The starting design was an 81-residue minibinder that lay with its second strand along a strand of the fimbrial protein MyfA from Yersinia enterocolitica. All structures and changes in binding described here were predicted by computation, and none was measured.

Target sequence: EPTVINSKDISATKTVKEGGSFSVEFKATENEIVSGKLDADTPAFHLVMSDSGEHKGWNVRPTGASEGGQMVSADGTRVDLHTNELSWDNDHWWIDDGSERVEATFFLAAGDEVKAGEYQFTGRVEEYVE

Starting binder: QRKEETIFYFDIFIPYEDYKGSKEKRSAIQKKAKAELEKEAEAFLEEEKKKGVKKARLRFGTKIEGGDMQVRAFLTVTRVV

The binder's Thr62 paired backbone to backbone with target Trp88, and the backbone of its Phe60 hydrogen-bonded to target Asp89 and Trp94. Binder Arg59 and Phe74 rested against that same Trp94. Salt bridges linked binder Arg26 to target Asp80 and Asp112, binder Lys34 to target Asp89, and binder Arg57 and Arg59 to target Asp96. Each mutant was made from and compared with the current lead, initially this design.

K23Y replaced a lysine in the binder's first helix that hydrogen-bonded to the backbone of target Arg78. Predicted affinity was about unchanged, and the mutation was not kept. The tyrosine only grazed target Gly68, Gln70 and Asp80. Binder Tyr16 gained hydrogen bonds while Arg26 lost its bridge to target Asp112, so gains and losses may have cancelled.

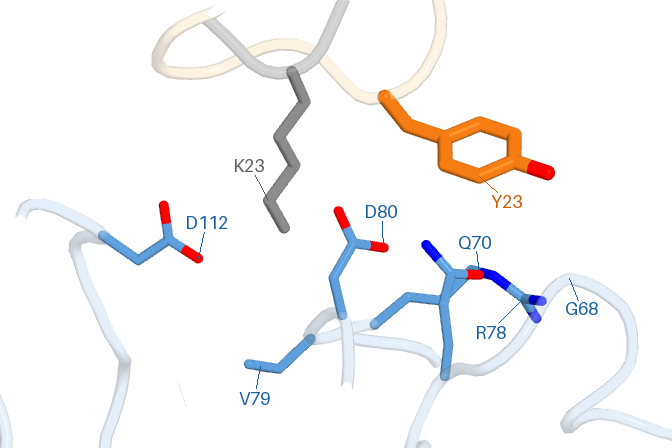
K23Y near target Gln70, Arg78 and Asp80, with the old side chain gray, the new one orange and target residues blue. Dashes in these pictures mark polar contacts in a single prediction; only those that persist from model to model count as bonds in the text.

F74Q put an amide in place of the third-strand ring that lay against target Trp94. The mutant came out level in the prediction and was set aside. Glutamine still leaned on the tryptophan, which suggested that this contact did not strictly require an aromatic partner.

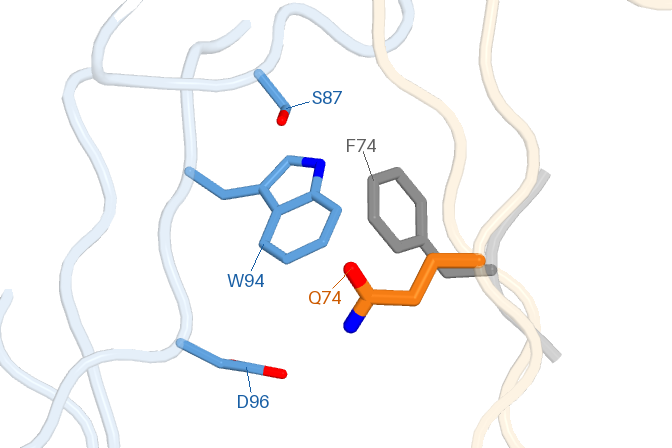
F74Q beside target Ser87, Trp94 and Asp96.

Q30E/F60Y/I64L changed a helix glutamine that brushed target Trp88, the strand phenylalanine on target Asp89, and a loop isoleucine against target His82. It was far superior by the score and became the current lead. The binder shifted, with Leu64 reaching target Phe107 and Ala109 as well as His82, and binder Tyr16 settling against target His82 and Ala109. Glu30 remained peripheral, and Tyr60 kept the backbone bond to target Trp94. Better nonpolar packing was a plausible cause, though no single mutation could be credited.

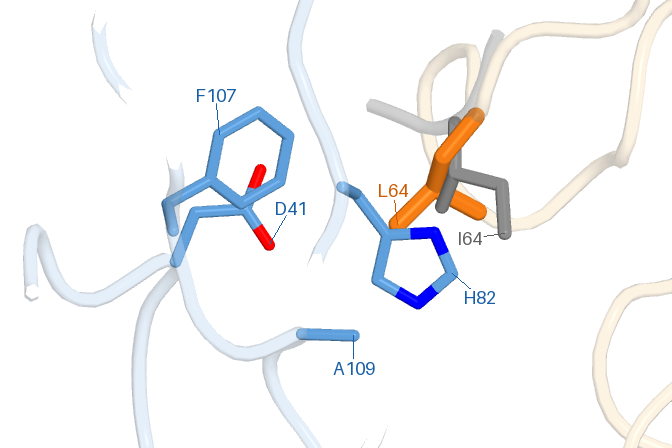
I64L among target Asp41, His82, Phe107 and Ala109.

E65P altered a loop glutamate that had no lasting contact with the target. Predicted affinity rose slightly, and the proline was carried forward. It only skimmed target Asn84, but binder Arg26 regained its bridge to target Asp112, the Tyr60 backbone bonded to target Asp89, and Tyr16 traded its contacts for a bond to the backbone of target Ala110. Proline restricts backbone rotation and may have steadied the loop.

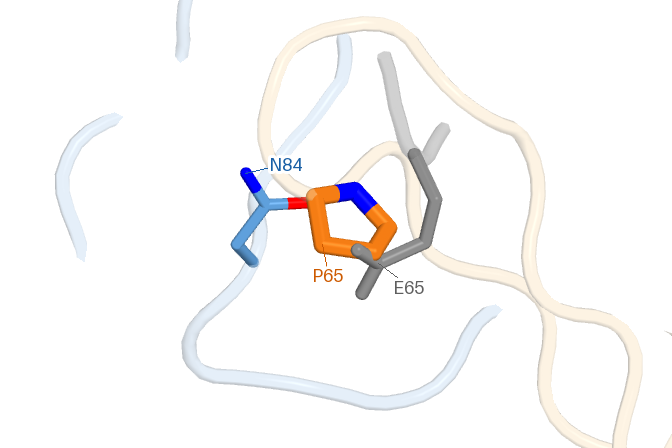
E65P next to target Asn84.

K20Y/P65E exchanged a loop lysine with no regular target partner and returned the proline near target Asn84 to glutamate. The pair came out far behind in the prediction. Tyr20 found no partner either, Glu65 lay lightly against target Asp41 and Asn84, and binder Lys34 lost its bridge to target Asp89. Since the proline had brought only a slight gain, its removal did not readily explain so large a drop.

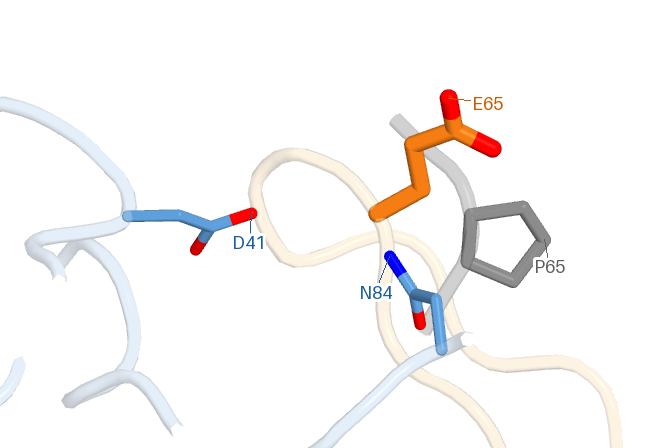
P65E with target Asp41 and Asn84.

G61S added a small side chain to the second strand, where glycine made glancing contact with target Ser87 and Trp88. The change was computed to be unfavorable. Serine pressed against target Ser87 and hydrogen-bonded to it, yet binder Lys34 and Tyr16 lost their links to target Asp89 and Ala110. Even a small side chain may have crowded the paired strands.

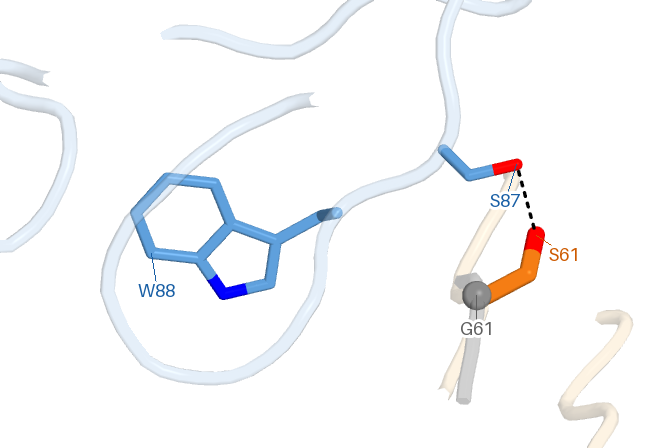
G61S opposite target Ser87 and Trp88.

R26D/E30V/R59L replaced the arginine bridging target Asp80 and Asp112, the glutamate near target Trp88, and the arginine spanning target Trp94 and Asp96. Predicted affinity fell steeply, and the binder could not be placed reliably. Removing two positive charges that faced aspartates, and making one of them negative, probably spoiled the charge match, although the mutations were not separated.

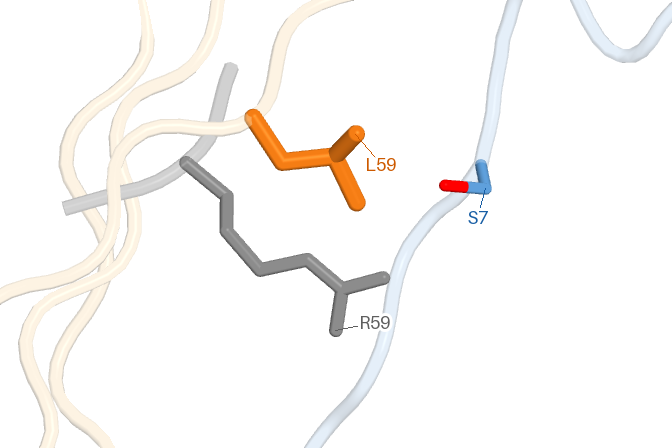
R59L near target Ser7, with the old binder laid onto the new pose.

Y60F/T62N changed two strand residues whose backbones bonded to the target, the tyrosine to Asp89 and Trp94 and the threonine to Trp88. This mutant was inferior by the score. Those bonds survived, but position 60 no longer packed against target Asp89, and binder Lys34 moved from that aspartate to target Asn90. Asparagine suits strands less well than threonine, which may have contributed, but either mutation could have been responsible.

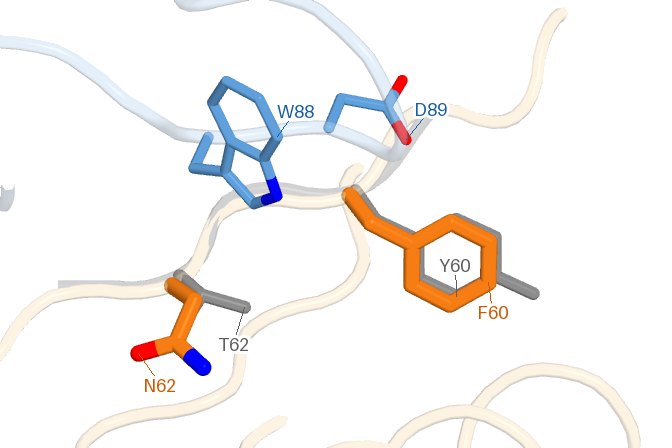
Y60F/T62N alongside target Trp88 and Asp89.

G21N gave a side chain to a loop glycine that made no consistent target contact. It was expected to hurt slightly. The asparagine also stayed clear of the target, while neighboring Lys20 gained a bridge to target Asp112 and Tyr60 lost its backbone bond to target Asp89. These contacts offered no clear explanation.

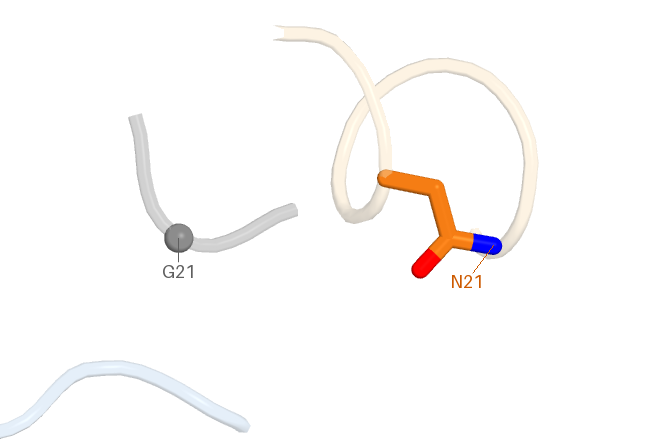
G21N with the old binder laid onto the new pose and no target residue close enough to draw.

E30Q/P65E/F74R restored the starting residues at two positions that grazed target Trp88 and Asn84, and put arginine in place of the ring on target Trp94. The combination was computed to be strongly unfavorable. No dependable binding geometry emerged, so a looser loop combined with poorer packing was only a possible explanation.

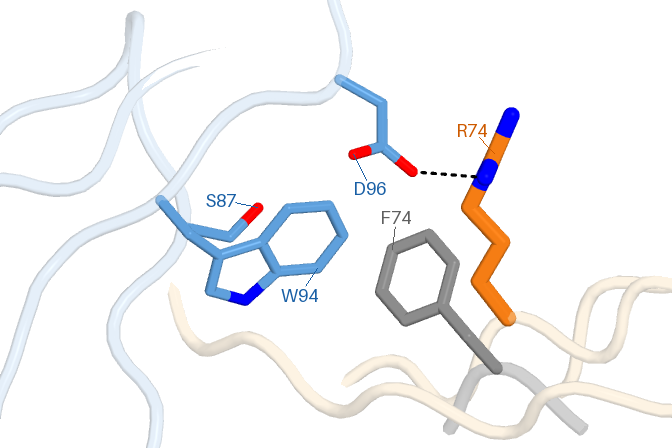
F74R from the triple mutant, with target Ser87, Trp94 and Asp96.

G67R placed a long, charged side chain on a loop glycine that lightly touched target Asp41. The mutant came out behind in the prediction. Arginine lay against target Ala110, and binder Tyr16 lost its hydrogen bond to that residue, suggesting competition for the same spot. The loop may also have depended on glycine's flexibility.

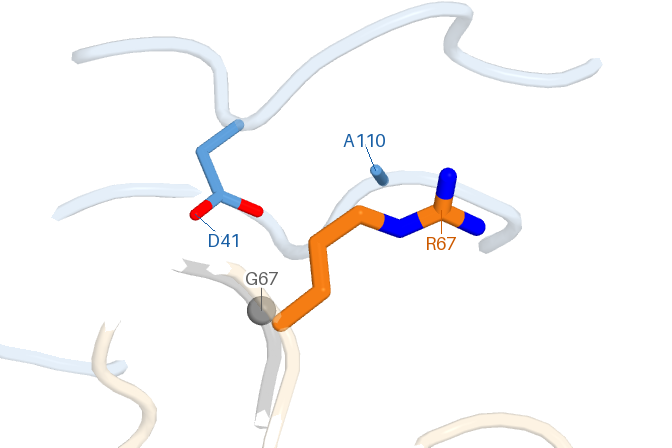
G67R with target Asp41 and Ala110.

Y60R swapped the strand tyrosine resting on target Asp89 for arginine. The score was essentially unmoved, and tyrosine stayed. Arg60 formed a salt bridge with target Asp89, but binder Lys34 gave up its own and turned to target Asn90. The new bridge apparently just replaced an existing one.

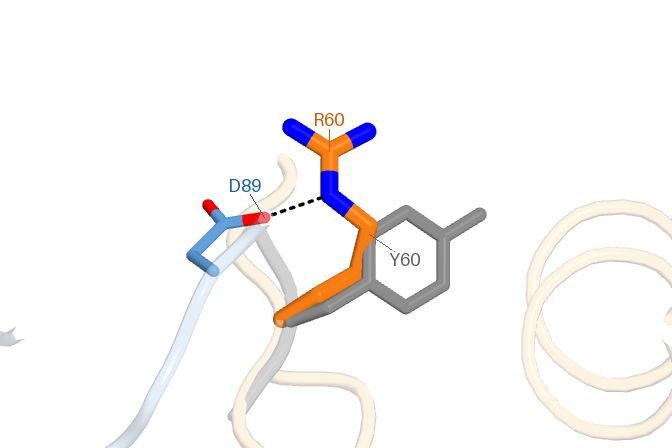
Y60R beside target Asp89.

F74R, now on its own, replaced the phenylalanine against target Trp94. Predicted affinity fell. Arginine kept that contact and added a bridge to target Asp96, while binder Tyr16 and Tyr60 lost hydrogen bonds to target Ala110 and Asp89. Binder Arg59 already paired with target Asp96, so another charge there may not have repaid the cost of shedding its water.

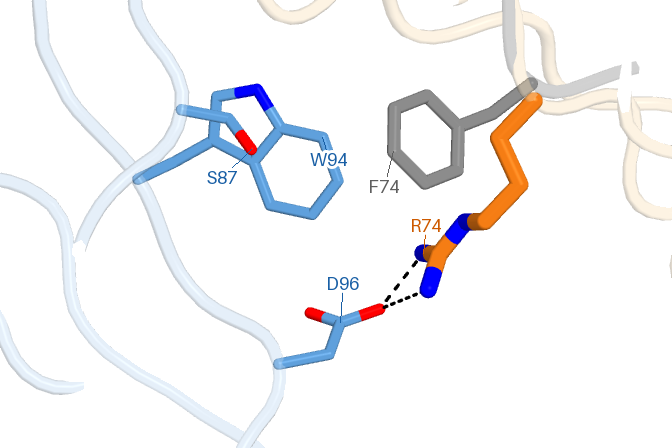
F74R alone, with target Ser87, Trp94 and Asp96.

G61M introduced a long nonpolar side chain at the glycine facing target Ser87 and Trp88. It was far inferior by the score, and the model gave no trustworthy placement of the binder. Together with the milder loss from serine, this suggested that the paired strands left little room here.

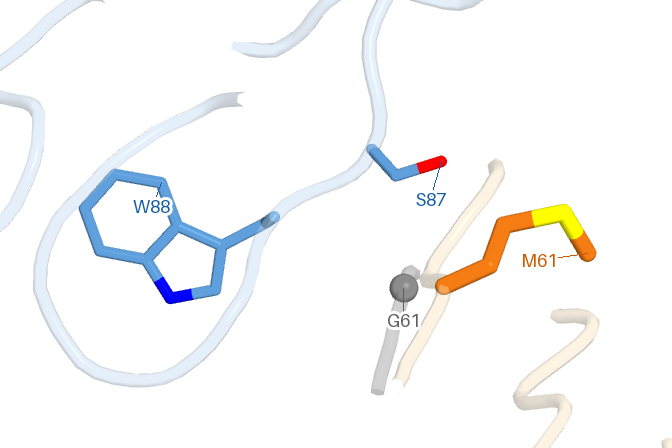
G61M opposite target Ser87 and Trp88.

K23A/S27K moved a lysine one turn along the helix, from a position that by then only brushed target Arg78 and Asp80 to one with no stable contact. The mutant came out ahead in the prediction and became the current lead. Lys27 formed a salt bridge with target Asp80, which Ala23 scarcely reached. The charge was probably better aimed from its new position, though neither mutation was tested alone.

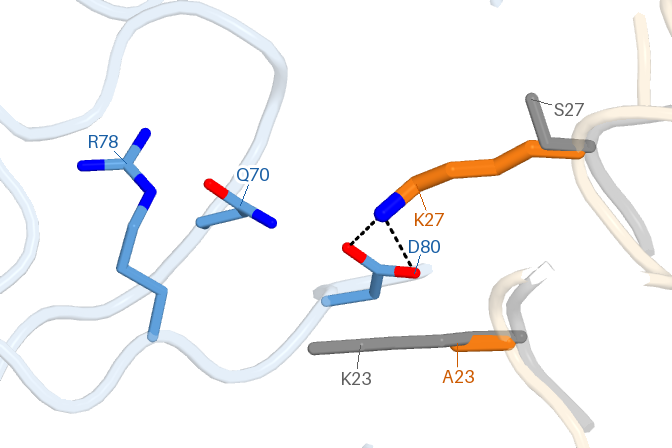
K23A/S27K near target Gln70, Arg78 and Asp80.

F74Q was tried on this new background, again replacing the ring on target Trp94. It was computed to be slightly unfavorable, and phenylalanine was retained. Glutamine now made only faint contact with target Trp94 and Asp96. In the earlier, neutral mutant it had preserved the packing, so it seemed a less dependable partner for the tryptophan.

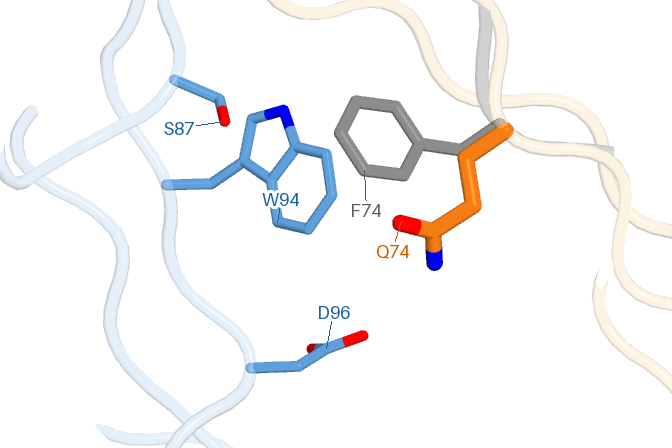
F74Q on the K23A/S27K background, with target Ser87, Trp94 and Asp96.

R59N shortened the arginine that lay on target Trp94, bridged to target Asp96 and hydrogen-bonded to target Tyr128. It was expected to hurt greatly, and the modelled complex became uncertain. Asparagine has neither the reach nor the charge of arginine, which probably explained the loss and agreed with the result for the mutant containing R59L.

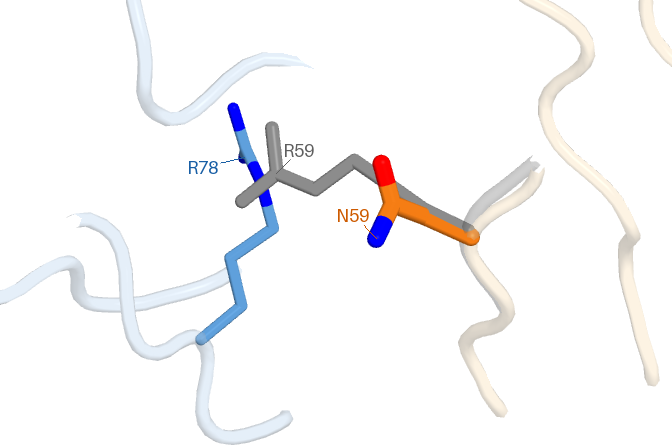
R59N near target Arg78, with the old binder laid onto the new pose.

G61F/K63Q changed the glycine beside target Ser87 and Trp88, along with a lysine that lay against target Asn84 and bonded to its backbone. Predicted affinity fell sharply, leaving no reliable picture of the interface. Crowding by the ring would fit the other results at position 61, although a contribution from K63Q could not be excluded.

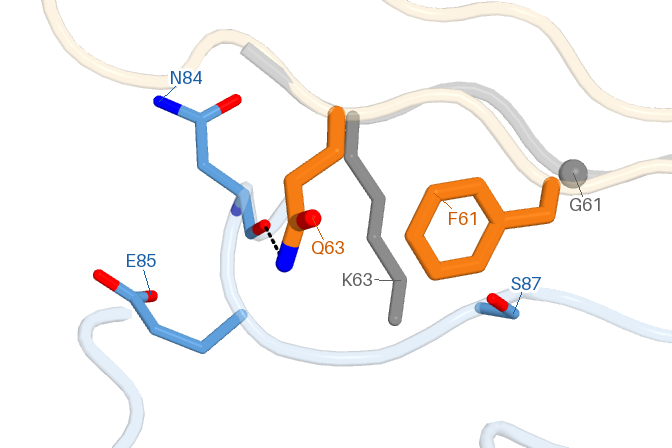
G61F/K63Q near target Asn84, Glu85 and Ser87, with the old binder laid onto the new pose.

V71I enlarged a third-strand valine that had no persistent target contact. The mutant was slightly superior by the score and was kept. Isoleucine did not engage the target either, so contacts did not explain the gain, though it may have improved packing within the binder.

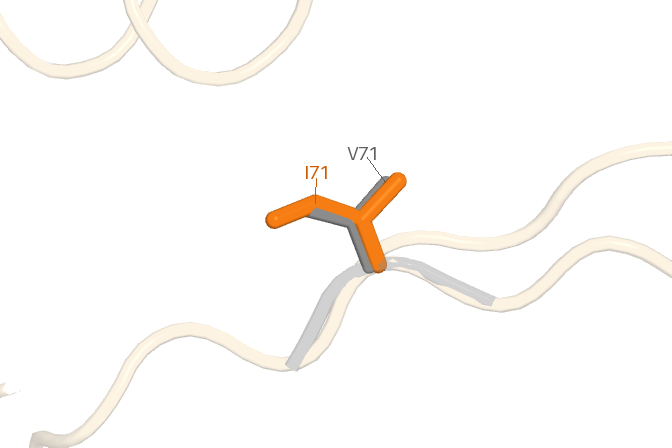
V71I, with no target residue close enough to draw.

The best design overall carried K23A/S27K/Q30E/F60Y/I64L/E65P/V71I. It came out far ahead of the start in the prediction, with a confidently modelled interface.

Final binder: QRKEETIFYFDIFIPYEDYKGSAEKRKAIEKKAKAELEKEAEAFLEEEKKKGVKKARLRYGTKLPGGDMQIRAFLTVTRVV

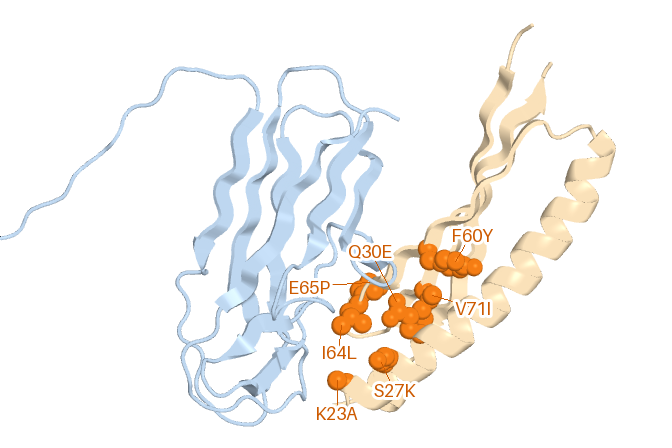
The final complex, with the target pale blue, the binder pale orange and side chains that differ from the start as orange spheres.

The predictions favored a binder strand held closely against MyfA, with backbone bonds from Tyr60 and Thr62 to target Trp88, Asp89 and Trp94, and glycine between them at position 61. Position 60 accepted arginine as well as tyrosine. Arginine was strongly preferred at position 59, where it served both target Trp94 and Asp96, and phenylalanine at position 74 was the safest additional partner for that tryptophan. At the strand's other end, the favored arrangement had Lys63 against target Asn84 and Leu86, nonpolar Leu64 against target His82 and Phe107, and proline at position 65, with Tyr16 reaching target Ala110 from another loop.

From the helix, the predictions favored positive side chains directed at the target's aspartates: Arg26 toward Asp80 and Asp112, and Lys34 toward Asp89. Lys27 with Ala23 was also preferred, although its bridge to target Asp80 was not among the final model's main contacts. The changes to avoid were adding a side chain at position 61, shortening Arg59, and placing arginine at position 67 or 74. A new hydrogen bond or salt bridge often brought no predicted benefit when existing contacts were lost with it.